# Designing a nanobody against an Mth938-like domain

The target was the Mth938-like domain-containing protein from Arenimonas.

Target sequence: MQITQELPDFRYLCRGVSAGGVLVNERELRASFLLTPHELVEDWTLDTLTAADDAHWQRVLDLQPALFILGTGDVQAFPAPKQLAFFLQRGIGFETMNNAAAARTFNILAQEGRNVVAGFLIAQ

Starting nanobody, numbered sequentially along the chain: QVQLVESGGGSAQPGGSLRLSCAVSGSTSDILAVGWFRQAPGKQRELVARILRFASYINYADSVKGRFTISRDNGWNTVYLQSNSLKPEDSAVYYCNVILDEDPYGPTPEYWGQGTQVTVSS

Folding the sequences together gives this model.
């Protein structure tokens, strides 16, 4: 498949998902992180969806997403209504899915030049 | 593995409509994304619209927003493109595309149909 418009400059693609981590380009990340097509944020210390607070979400907002997709580990976890509202009130799409689905969905969106932030929860 | 067969192409007048269909046969349970692309003579193939399995976001090319609508049946056996308010610039061969998620550690294969011609009179 070829995307025919000039692609935005992107630096990151997810190359694999295992129980212990996510391979981003050549690096296996073994702790939770945020990713855009152009930026990798490794100091995102969030273990579970239910543990997220406004500071965790503010790190996502700082990346200025149009869409936030969150890989919640091996199994999809569902956000509380308050968590959904946090993003929707700001005009940001918010979707949760397992990490494998998030990685593949991120790659599609990045290659299409979309303004996406992906988060990945990796249990310690 | 899937096989893709497009239909519904043909000629239209400016302002007219066509409904393209893509029959998807084979193992559809692994579908990650379905979409339509188009290629006009002398141009590169470009995305028209795409549906993702795991996100509600639907991606449309800017040139077709508000005029084209992509949809699919519940079983992912048929993908549609309702193409309204057609312009001569929409003339192209339209291709159905499916992305499968067969192996989370392996490649993510793409499948393409043979294409269906859409011609809008100038």
């Amino acid at each position: 498949m070829q995307i025919t418009q000039e692609l935005p400059d992107f630096r990151y693609l997810c190359r694999g998902v295992s129980a212990g981590g996510v391979l981003v380009n050549e690096r296996e990340l073994r702790a939770s992180f945020l990713l855009t097509p152009h930026e990798l944020v490794e100091d995102w210390t969030l273990d579970t969806l239910t543990a997220a607070d406004d500071a965790h979400w503010q790190r996502v907002l700082d990346l200025q997403p149009a869409l936030f997709i969150l890989g919640t580990g091996d199994v999809q976890a569902f956000p509380a209504p308050k968590q959904l509202a946090f993003f929707l009130q700001r005009g940001i799409g918010f979707e949760t899915m397992n990490n494998a689905a998030a990685a593949r969905t991120f790659n599609i969106l990045a290659q299409e030049g979309r303004n996406v932030v992906a988060g990945f929860l990796i249990a310690q | 593995q899937v096989q893709l067969v497009e239909s519904g192409g043909g000629s239209a007048q400016p302002g007219g409509s066509l409904r393209l269909s893509c029959a998807v046969s084979g193992s559809t349970s692994d579908i990650l994304a379905v979409g339509w692309f188009r290629q006009a003579p002398g141009k590169q193939r470009e995305l028209v619209a795409r549906i993702l399995r795991f996100a509600s976001y639907i991606n449309y090319a800017d040139s077709v927003k508000g005029r084209f609508t992509i949809s699919r049946d519940n079983g992912w056996n048929t993908v549609y493109l309702q193409s309204n308010s057609l312009k001569p610039e929409d003339s192209a061969v339209y291709y159905c595309n499916v992305i499968l998620d067969e192996d989370p550690y392996g490649p993510t294969p793409e499948y393409w149909g043979q294409g269906t011609q859409v011609t809008v009179s100038s």

All structures and binding effects described here were computed rather than measured.

## CDR2 and the target's helix

The first variant had lysine in place of Arg50, proline in place of Ala55 and aspartate in place of Ile99. Arg50 had formed a salt bridge with the target's Glu112 and, like Ile99, lain against its helical Ile108, while Ala55 touched its Glu95. Relative to the starting design, which was the initial baseline, these mutations made the nanobody a far poorer predicted binder. No reliable pose emerged. A charge beside a hydrophobic side chain and a proline constraining CDR2 were both plausible costs.

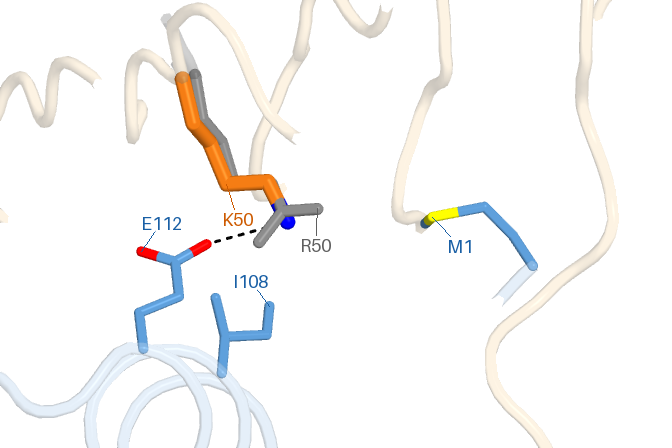
Lysine in place of Arg50 near the target's Ile108 and Glu112, with the old side chain gray, the new one orange and target residues blue. Here and below, any dashes link polar atoms that lie close in one sampled model; the text follows the consensus of the predictions, so the two can differ.

The next variant carried valine in place of Ala55, tyrosine in place of Asn59 and serine in place of Asp103. Ala55 had touched the target's Glu95, Asn59 had hydrogen-bonded to its Glu112, and Asp103 had no steady partner. Predicted affinity rose sharply, and this variant became the baseline. Val55 reached the target's strand residue Leu67 as well as Glu95, Tyr59 rested on its Arg114, and Ser103 made a backbone hydrogen bond to its Arg104. Added hydrophobic contact may have helped, though the mutations could not be credited separately.

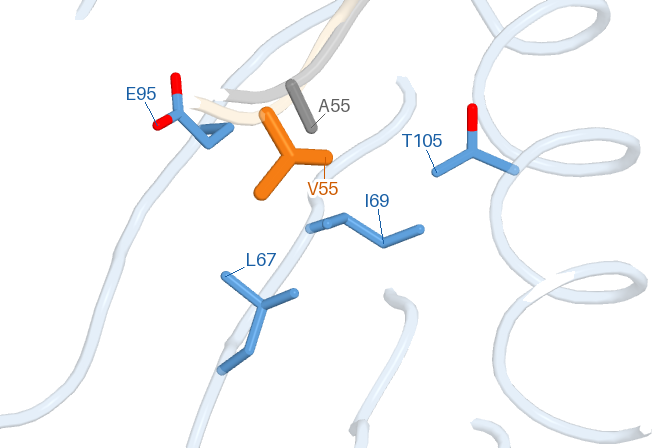
Valine in place of Ala55, with the target's Leu67, Ile69, Glu95 and Thr105.

Another variant combined tyrosine in place of Arg50, leucine in place of Phe54 and phenylalanine in place of Ser103. Arg50 had paired with the target's Glu112, Phe54 had covered its Met97 and Ala101, and Ser103 had bonded to its Arg104. In predicted binding, this was a long step backward, with no dependable pose. Losing a salt bridge and an aromatic ring together may have been too much.

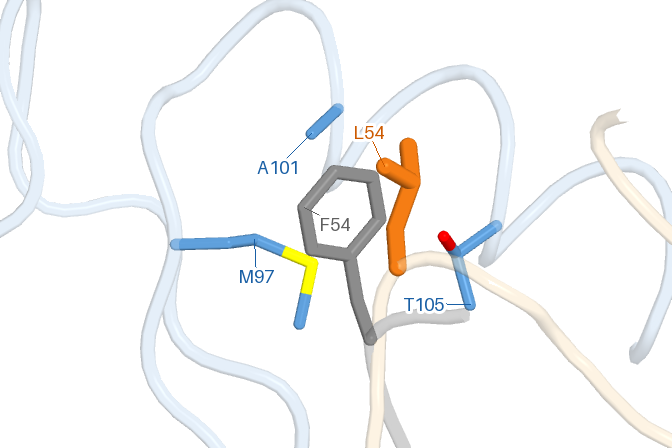
Leucine in place of Phe54, with the target's Met97, Ala101 and Thr105.

Valine in place of Leu52 shortened a CDR2 side chain that had nestled against Ile108 and Leu109 on the target's helix. Modelled binding moved downward. Val52 only grazed the target's Thr105, Ile108 and Arg114. Since both residues were hydrophobic, the loss probably reflected leucine's longer reach.

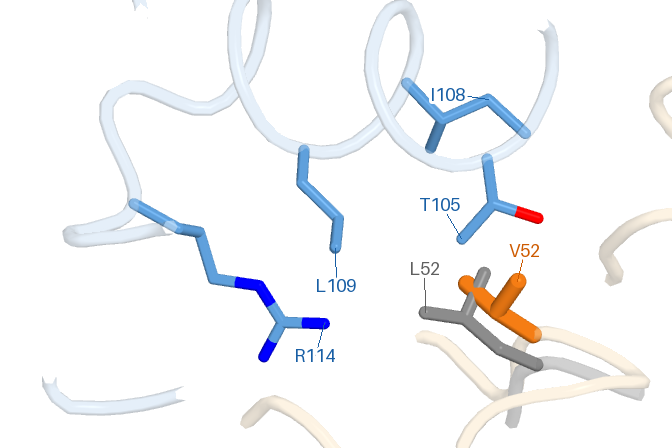
Valine in place of Leu52, with the target's Thr105, Ile108, Leu109 and Arg114.

Arginine in place of Val55, aspartate in place of Tyr59 and leucine in place of Tyr105 came next. Val55 had contacted the target's Leu67 and Glu95, and Tyr59 its Arg114. Tyr105, in CDR3, had lain on the target's Gly16 and Val17, hydrogen-bonding to the latter's backbone. The combination badly hurt predicted binding and left the pose uncertain. The new charges might have complemented the target's Glu95 and Arg114, but any such benefit was apparently outweighed, perhaps by lost packing.

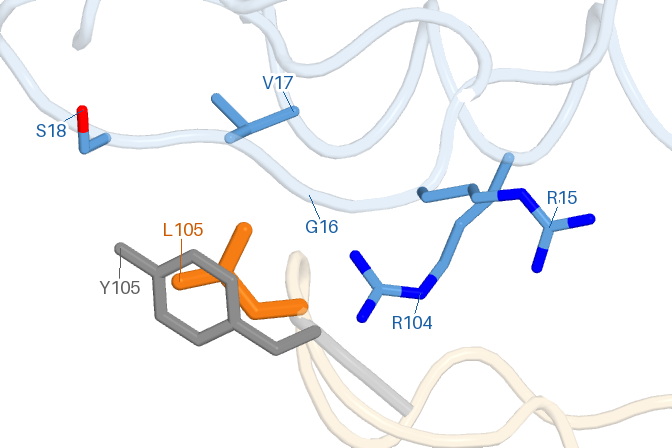
Leucine in place of Tyr105, overlaid on the earlier pose beside the target's Gly16, Val17 and Arg104.

## CDR3 and the target's Arg104

Histidine in place of Asp101 removed a CDR3 carboxylate that had formed a salt bridge with the target's Arg104. The predicted effect was neutral, and the baseline was kept. His101 only brushed the target's Ala101 and Arg104, while the binder's Tyr105 gained contact with the target's Ser18. The salt bridge may have contributed little, as often happens when ion pairs compete with water.

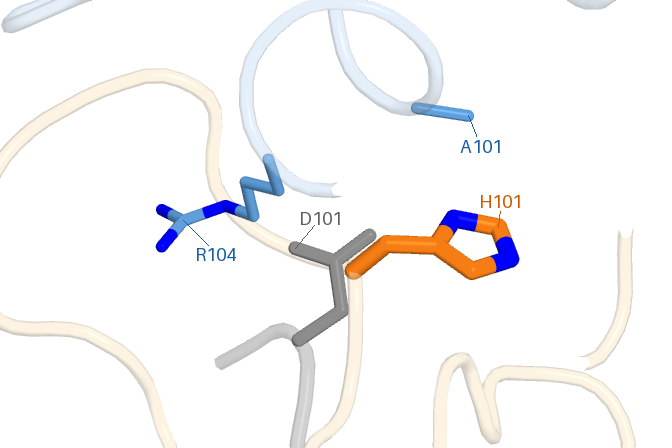
Histidine in place of Asp101, with the target's Ala101 and Arg104.

The following variant had alanine in place of Val55 and aspartate in place of Ser103, both reversions, plus arginine in place of Tyr105. The old residues had engaged the target's Leu67 and Glu95, its Arg104, and its Gly16 and Val17, respectively. The result was a much poorer predicted binder. Ala55 retained only Glu95, Asp103 scarcely reached Arg104, and Arg105 found no steady partner. The binder's Tyr57 also traded the target's Arg114 for Leu67. Thinner contact in both loops probably explained the decline.

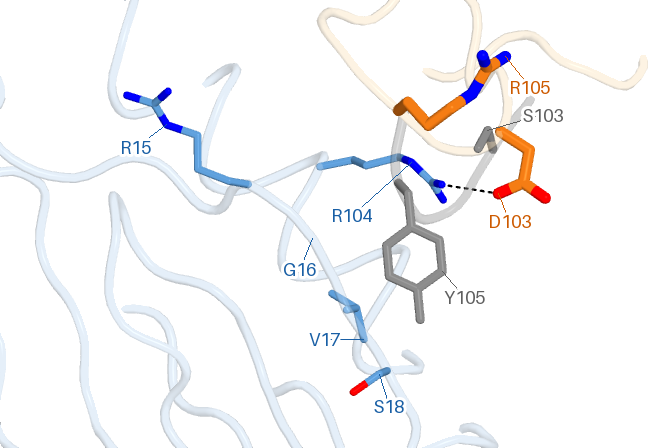
Arginine in place of Tyr105 and aspartate in place of Ser103, with the target's Gly16, Val17 and Arg104.

Alanine in place of Gly106 added a methyl group where CDR3 had only skimmed the target's Arg104. Predicted affinity fell. Ala106 made no steady contact, and the binder's framework residue Leu47 lost touch with the target's Glu112. Glycine permits backbone angles that alanine disfavors, so the cost may have lain in loop shape.

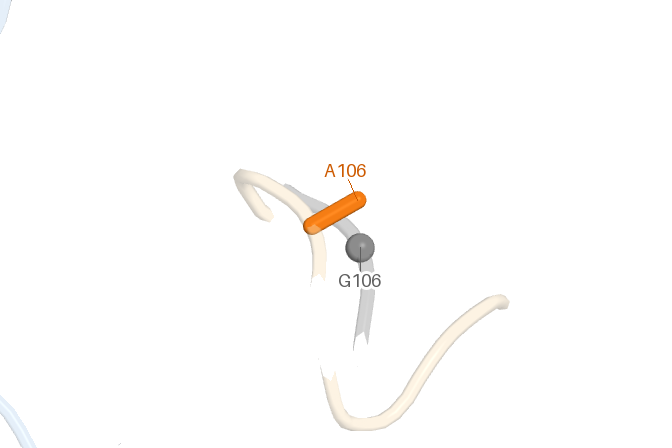
Alanine in place of Gly106, with the old binder overlaid on the new pose and no target residue close enough to draw.

## Contacts on and around the helix

One variant brought together histidine in place of Val55, tyrosine in place of Ser56 and glutamine in place of Gly106. Val55 had touched the target's Leu67 and Glu95, Ser56 had made backbone and side-chain hydrogen bonds with that glutamate, and Gly106 had lain near the target's Arg104. This was a large step backward in modelled binding, and no convincing complex formed. Bulkier residues may have crowded the target's strands or distorted CDR3.

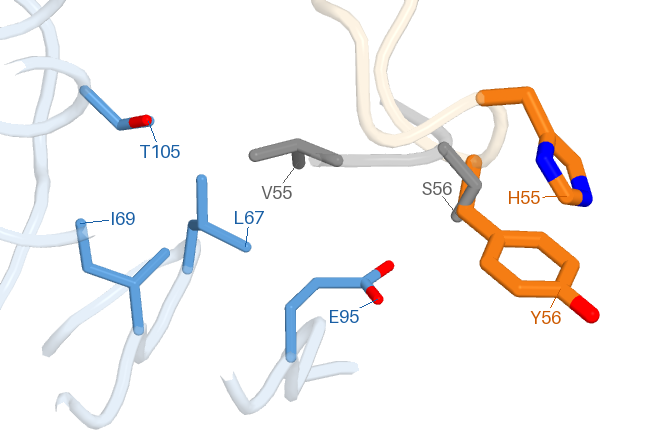
Histidine in place of Val55 and tyrosine in place of Ser56, overlaid on the earlier pose near the target's Leu67, Ile69 and Glu95.

Asparagine in place of Tyr59 restored the starting residue where the ring had rested on the target's loop residue Arg114. Predicted binding moved neither up nor down, so tyrosine stayed. Asn59 touched Arg114 and regained its hydrogen bond to the target's Glu112, while the binder's Val55 lost contact with the target's Glu95. Tyrosine therefore seemed unnecessary for the earlier gain.

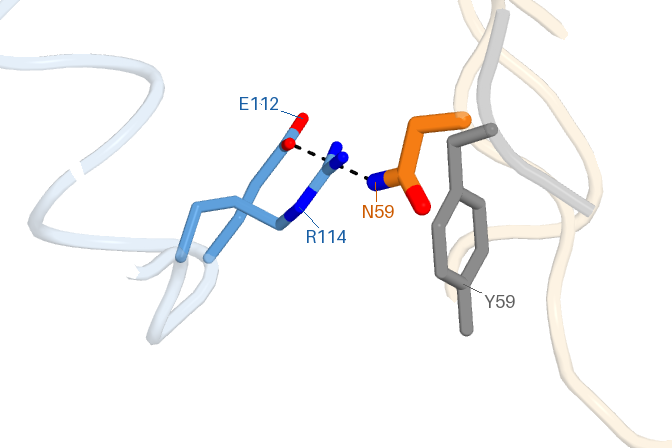
Asparagine in place of Tyr59, with the target's Glu112 and Arg114.

Isoleucine in place of Ser103 altered the CDR3 residue that had made a backbone hydrogen bond to the target's Arg104. The mutation was neutral for predicted binding and was not kept. The pose shifted, leaving Ile103 without a steady contact. With both Ser103 and Tyr59 replaceable, Val55 looked the likeliest source of the earlier gain, although it was never tested alone.

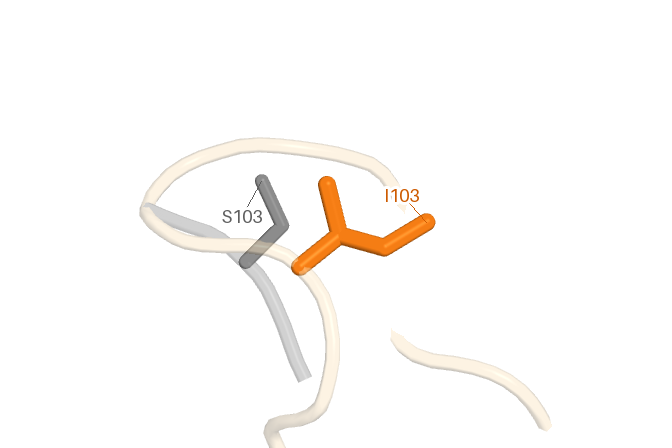
Isoleucine in place of Ser103, with the old binder overlaid on the new pose and no target residue within drawing range.

Threonine in place of Leu32 put a smaller, more polar residue where CDR1 had leaned on the target's Arg104 and Ile108. The predicted effect was neutral, and leucine remained. Thr32 made only glancing contact with the same residues, suggesting that this packing was peripheral.

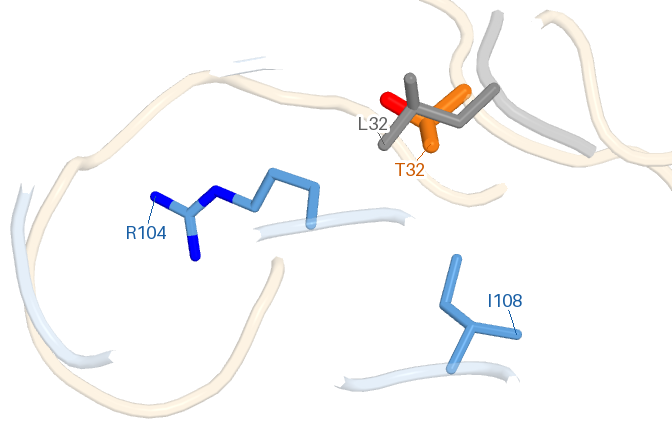
Threonine in place of Leu32, with the target's Arg104 and Ile108.

Valine in place of Phe54 removed the CDR2 ring that had spanned the target's strand residue Met97 and helix residue Ala101. This mutation alone made the nanobody a far poorer predicted binder, with no trustworthy pose. A broad ring was probably needed to cover this hydrophobic patch, consistent with the decline of the earlier variant containing Leu54.

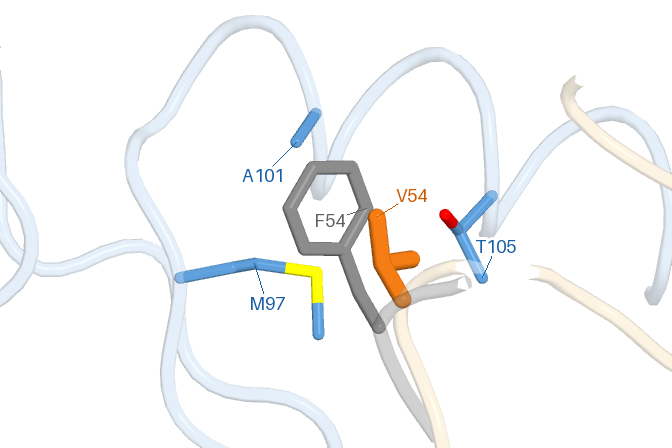
Valine in place of Phe54, with the target's Met97, Ala101 and Thr105.

Isoleucine in place of Pro104 changed a CDR3 residue whose backbone had hydrogen-bonded to the target's Arg104. Predicted affinity stayed level, and proline was retained. Ile104 lay along the target's Cys14 through Val17 and touched its Ala103 and Arg104. That arginine also gained a backbone hydrogen bond with the binder's Glu102 and contact with its Pro109. The added contacts did not explain the unchanged outcome.

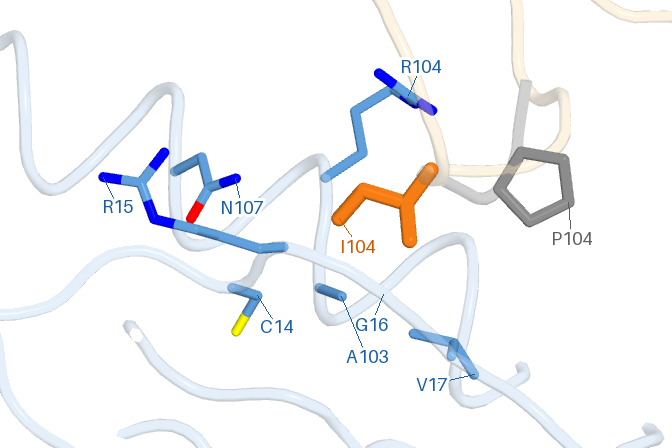
Isoleucine in place of Pro104, with the target's Cys14 through Val17, Ala103 and Arg104.

Tryptophan in place of Arg50, glycine in place of Asp101 and leucine in place of Tyr105 were then combined. Arg50 and Asp101 had formed salt bridges with the target's Glu112 and Arg104, and Tyr105 had bonded to its Val17 backbone. Modelled binding took a long step backward, and the pose was unresolved. Because Asp101 had tolerated histidine, the other mutations were likelier causes, though glycine could also have loosened the loop.

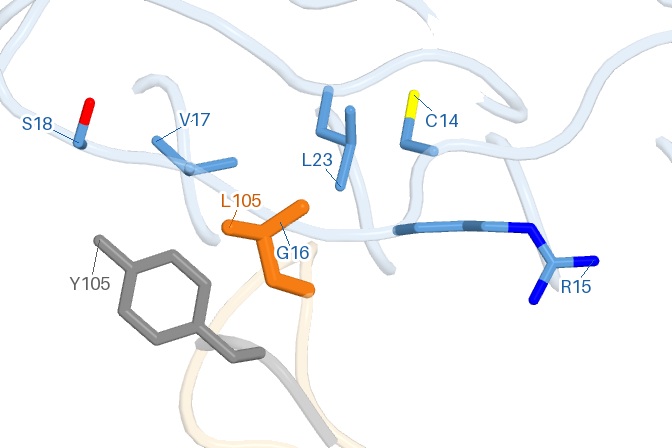
Leucine in place of Tyr105, overlaid on the earlier pose near the target's Gly16, Val17 and Ser18.

## CDR1 and the target's strands

Methionine in place of Val34 lengthened a CDR1 residue that had no steady contact with the target. Predicted binding moved upward, and this variant became the baseline. Met34 made no steady contact either, but the pose shifted and the binder's Tyr57 stopped packing against the target's Arg114. The contacts did not explain the gain, which may have come from repacking within the nanobody.

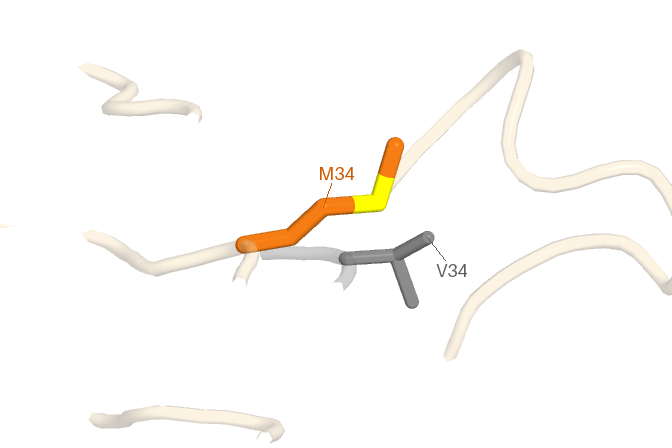
Methionine in place of Val34, with no target residue near enough to draw.

The next variant had histidine in place of Val55, glutamine in place of Asp101 and phenylalanine in place of Tyr105. In the new baseline, the old residues had contacted the target's Leu67 and Glu95, its Arg104, and its Gly16, respectively. These mutations severely hurt predicted binding, and no credible pose was found. A larger, polar residue beside Leu67 was again suspect, though its effect was not isolated.

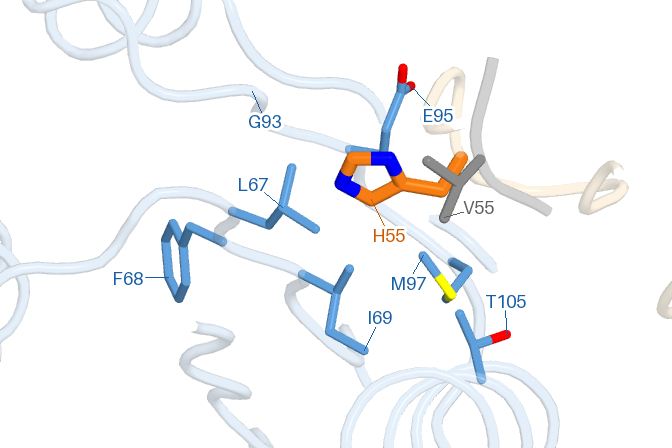
Histidine in place of Val55, with the target's Leu67, Ile69, Glu95 and Met97.

Methionine in place of Tyr57 replaced a CDR2 ring that by then only grazed the target's Glu95 and Arg114. The predicted effect was an improvement, and the mutation was carried forward. The pose shifted, and Met57 settled against the target's Leu67. A flexible, nonpolar side chain probably fitted this hydrophobic strand surface better than a rigid ring.

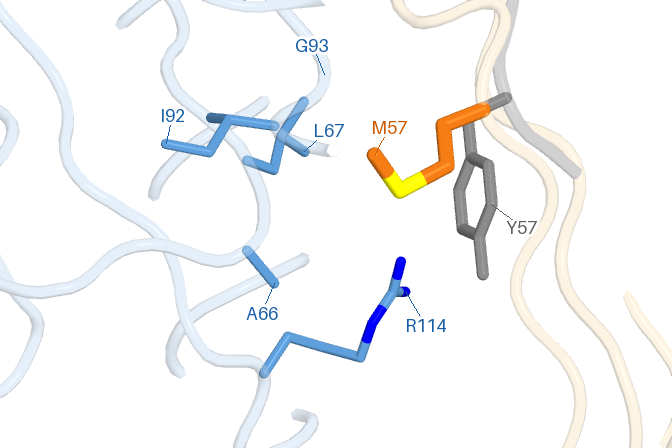
Methionine in place of Tyr57, with the target's Ala66, Leu67, Gly93 and Arg114.

## What the target wants from a binder

The best design carried Met34, Val55, Met57, Tyr59 and Ser103. It had a confidently modelled interface and was predicted to bind far better than the starting nanobody.

Final sequence: QVQLVESGGGSAQPGGSLRLSCAVSGSTSDILAMGWFRQAPGKQRELVARILRFVSMIYYADSVKGRFTISRDNGWNTVYLQSNSLKPEDSAVYYCNVILDESPYGPTPEYWGQGTQVTVSS

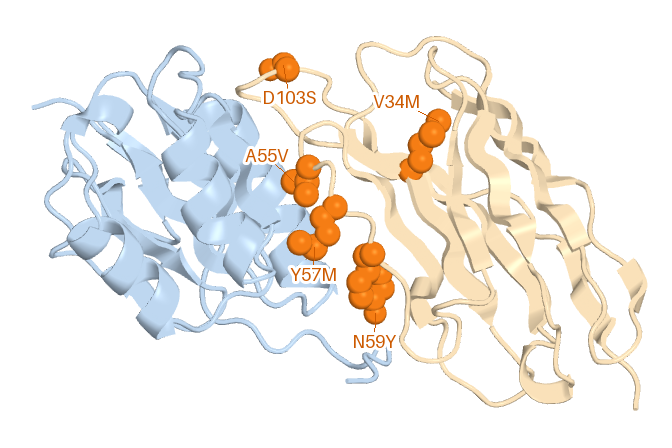
The final complex, with the target pale blue, the binder pale orange and side chains differing from the start as orange spheres.

The predictions favored a binder whose CDR2 covered the hydrophobic surface between the target's helix and strands. The clearest preferences were phenylalanine at binder position 54 over the target's Met97 and Ala101, leucine at 52 against its Ile108 and Leu109, and methionine at 57 against its Leu67. Valine at 55 probably reinforced the Leu67 contact. Methionine at 34 and glycine at 106 were also favored, apparently for indirect reasons.

The best design also kept Arg50 paired with the target's Glu112, Ser56 bonded to its Glu95 and Ile99 against its Ile108. Every variant replacing these residues, or the binder's Tyr105, fared far worse in the predictions, but each carried other mutations too. Binder positions 32, 59, 101, 103 and 104 each tolerated a substitution without predicted gain or loss.

The predictions argued against shrinking the binder's Leu52 or Phe54, against adding a side chain at 106 and, less certainly, against bulky polar residues at 55.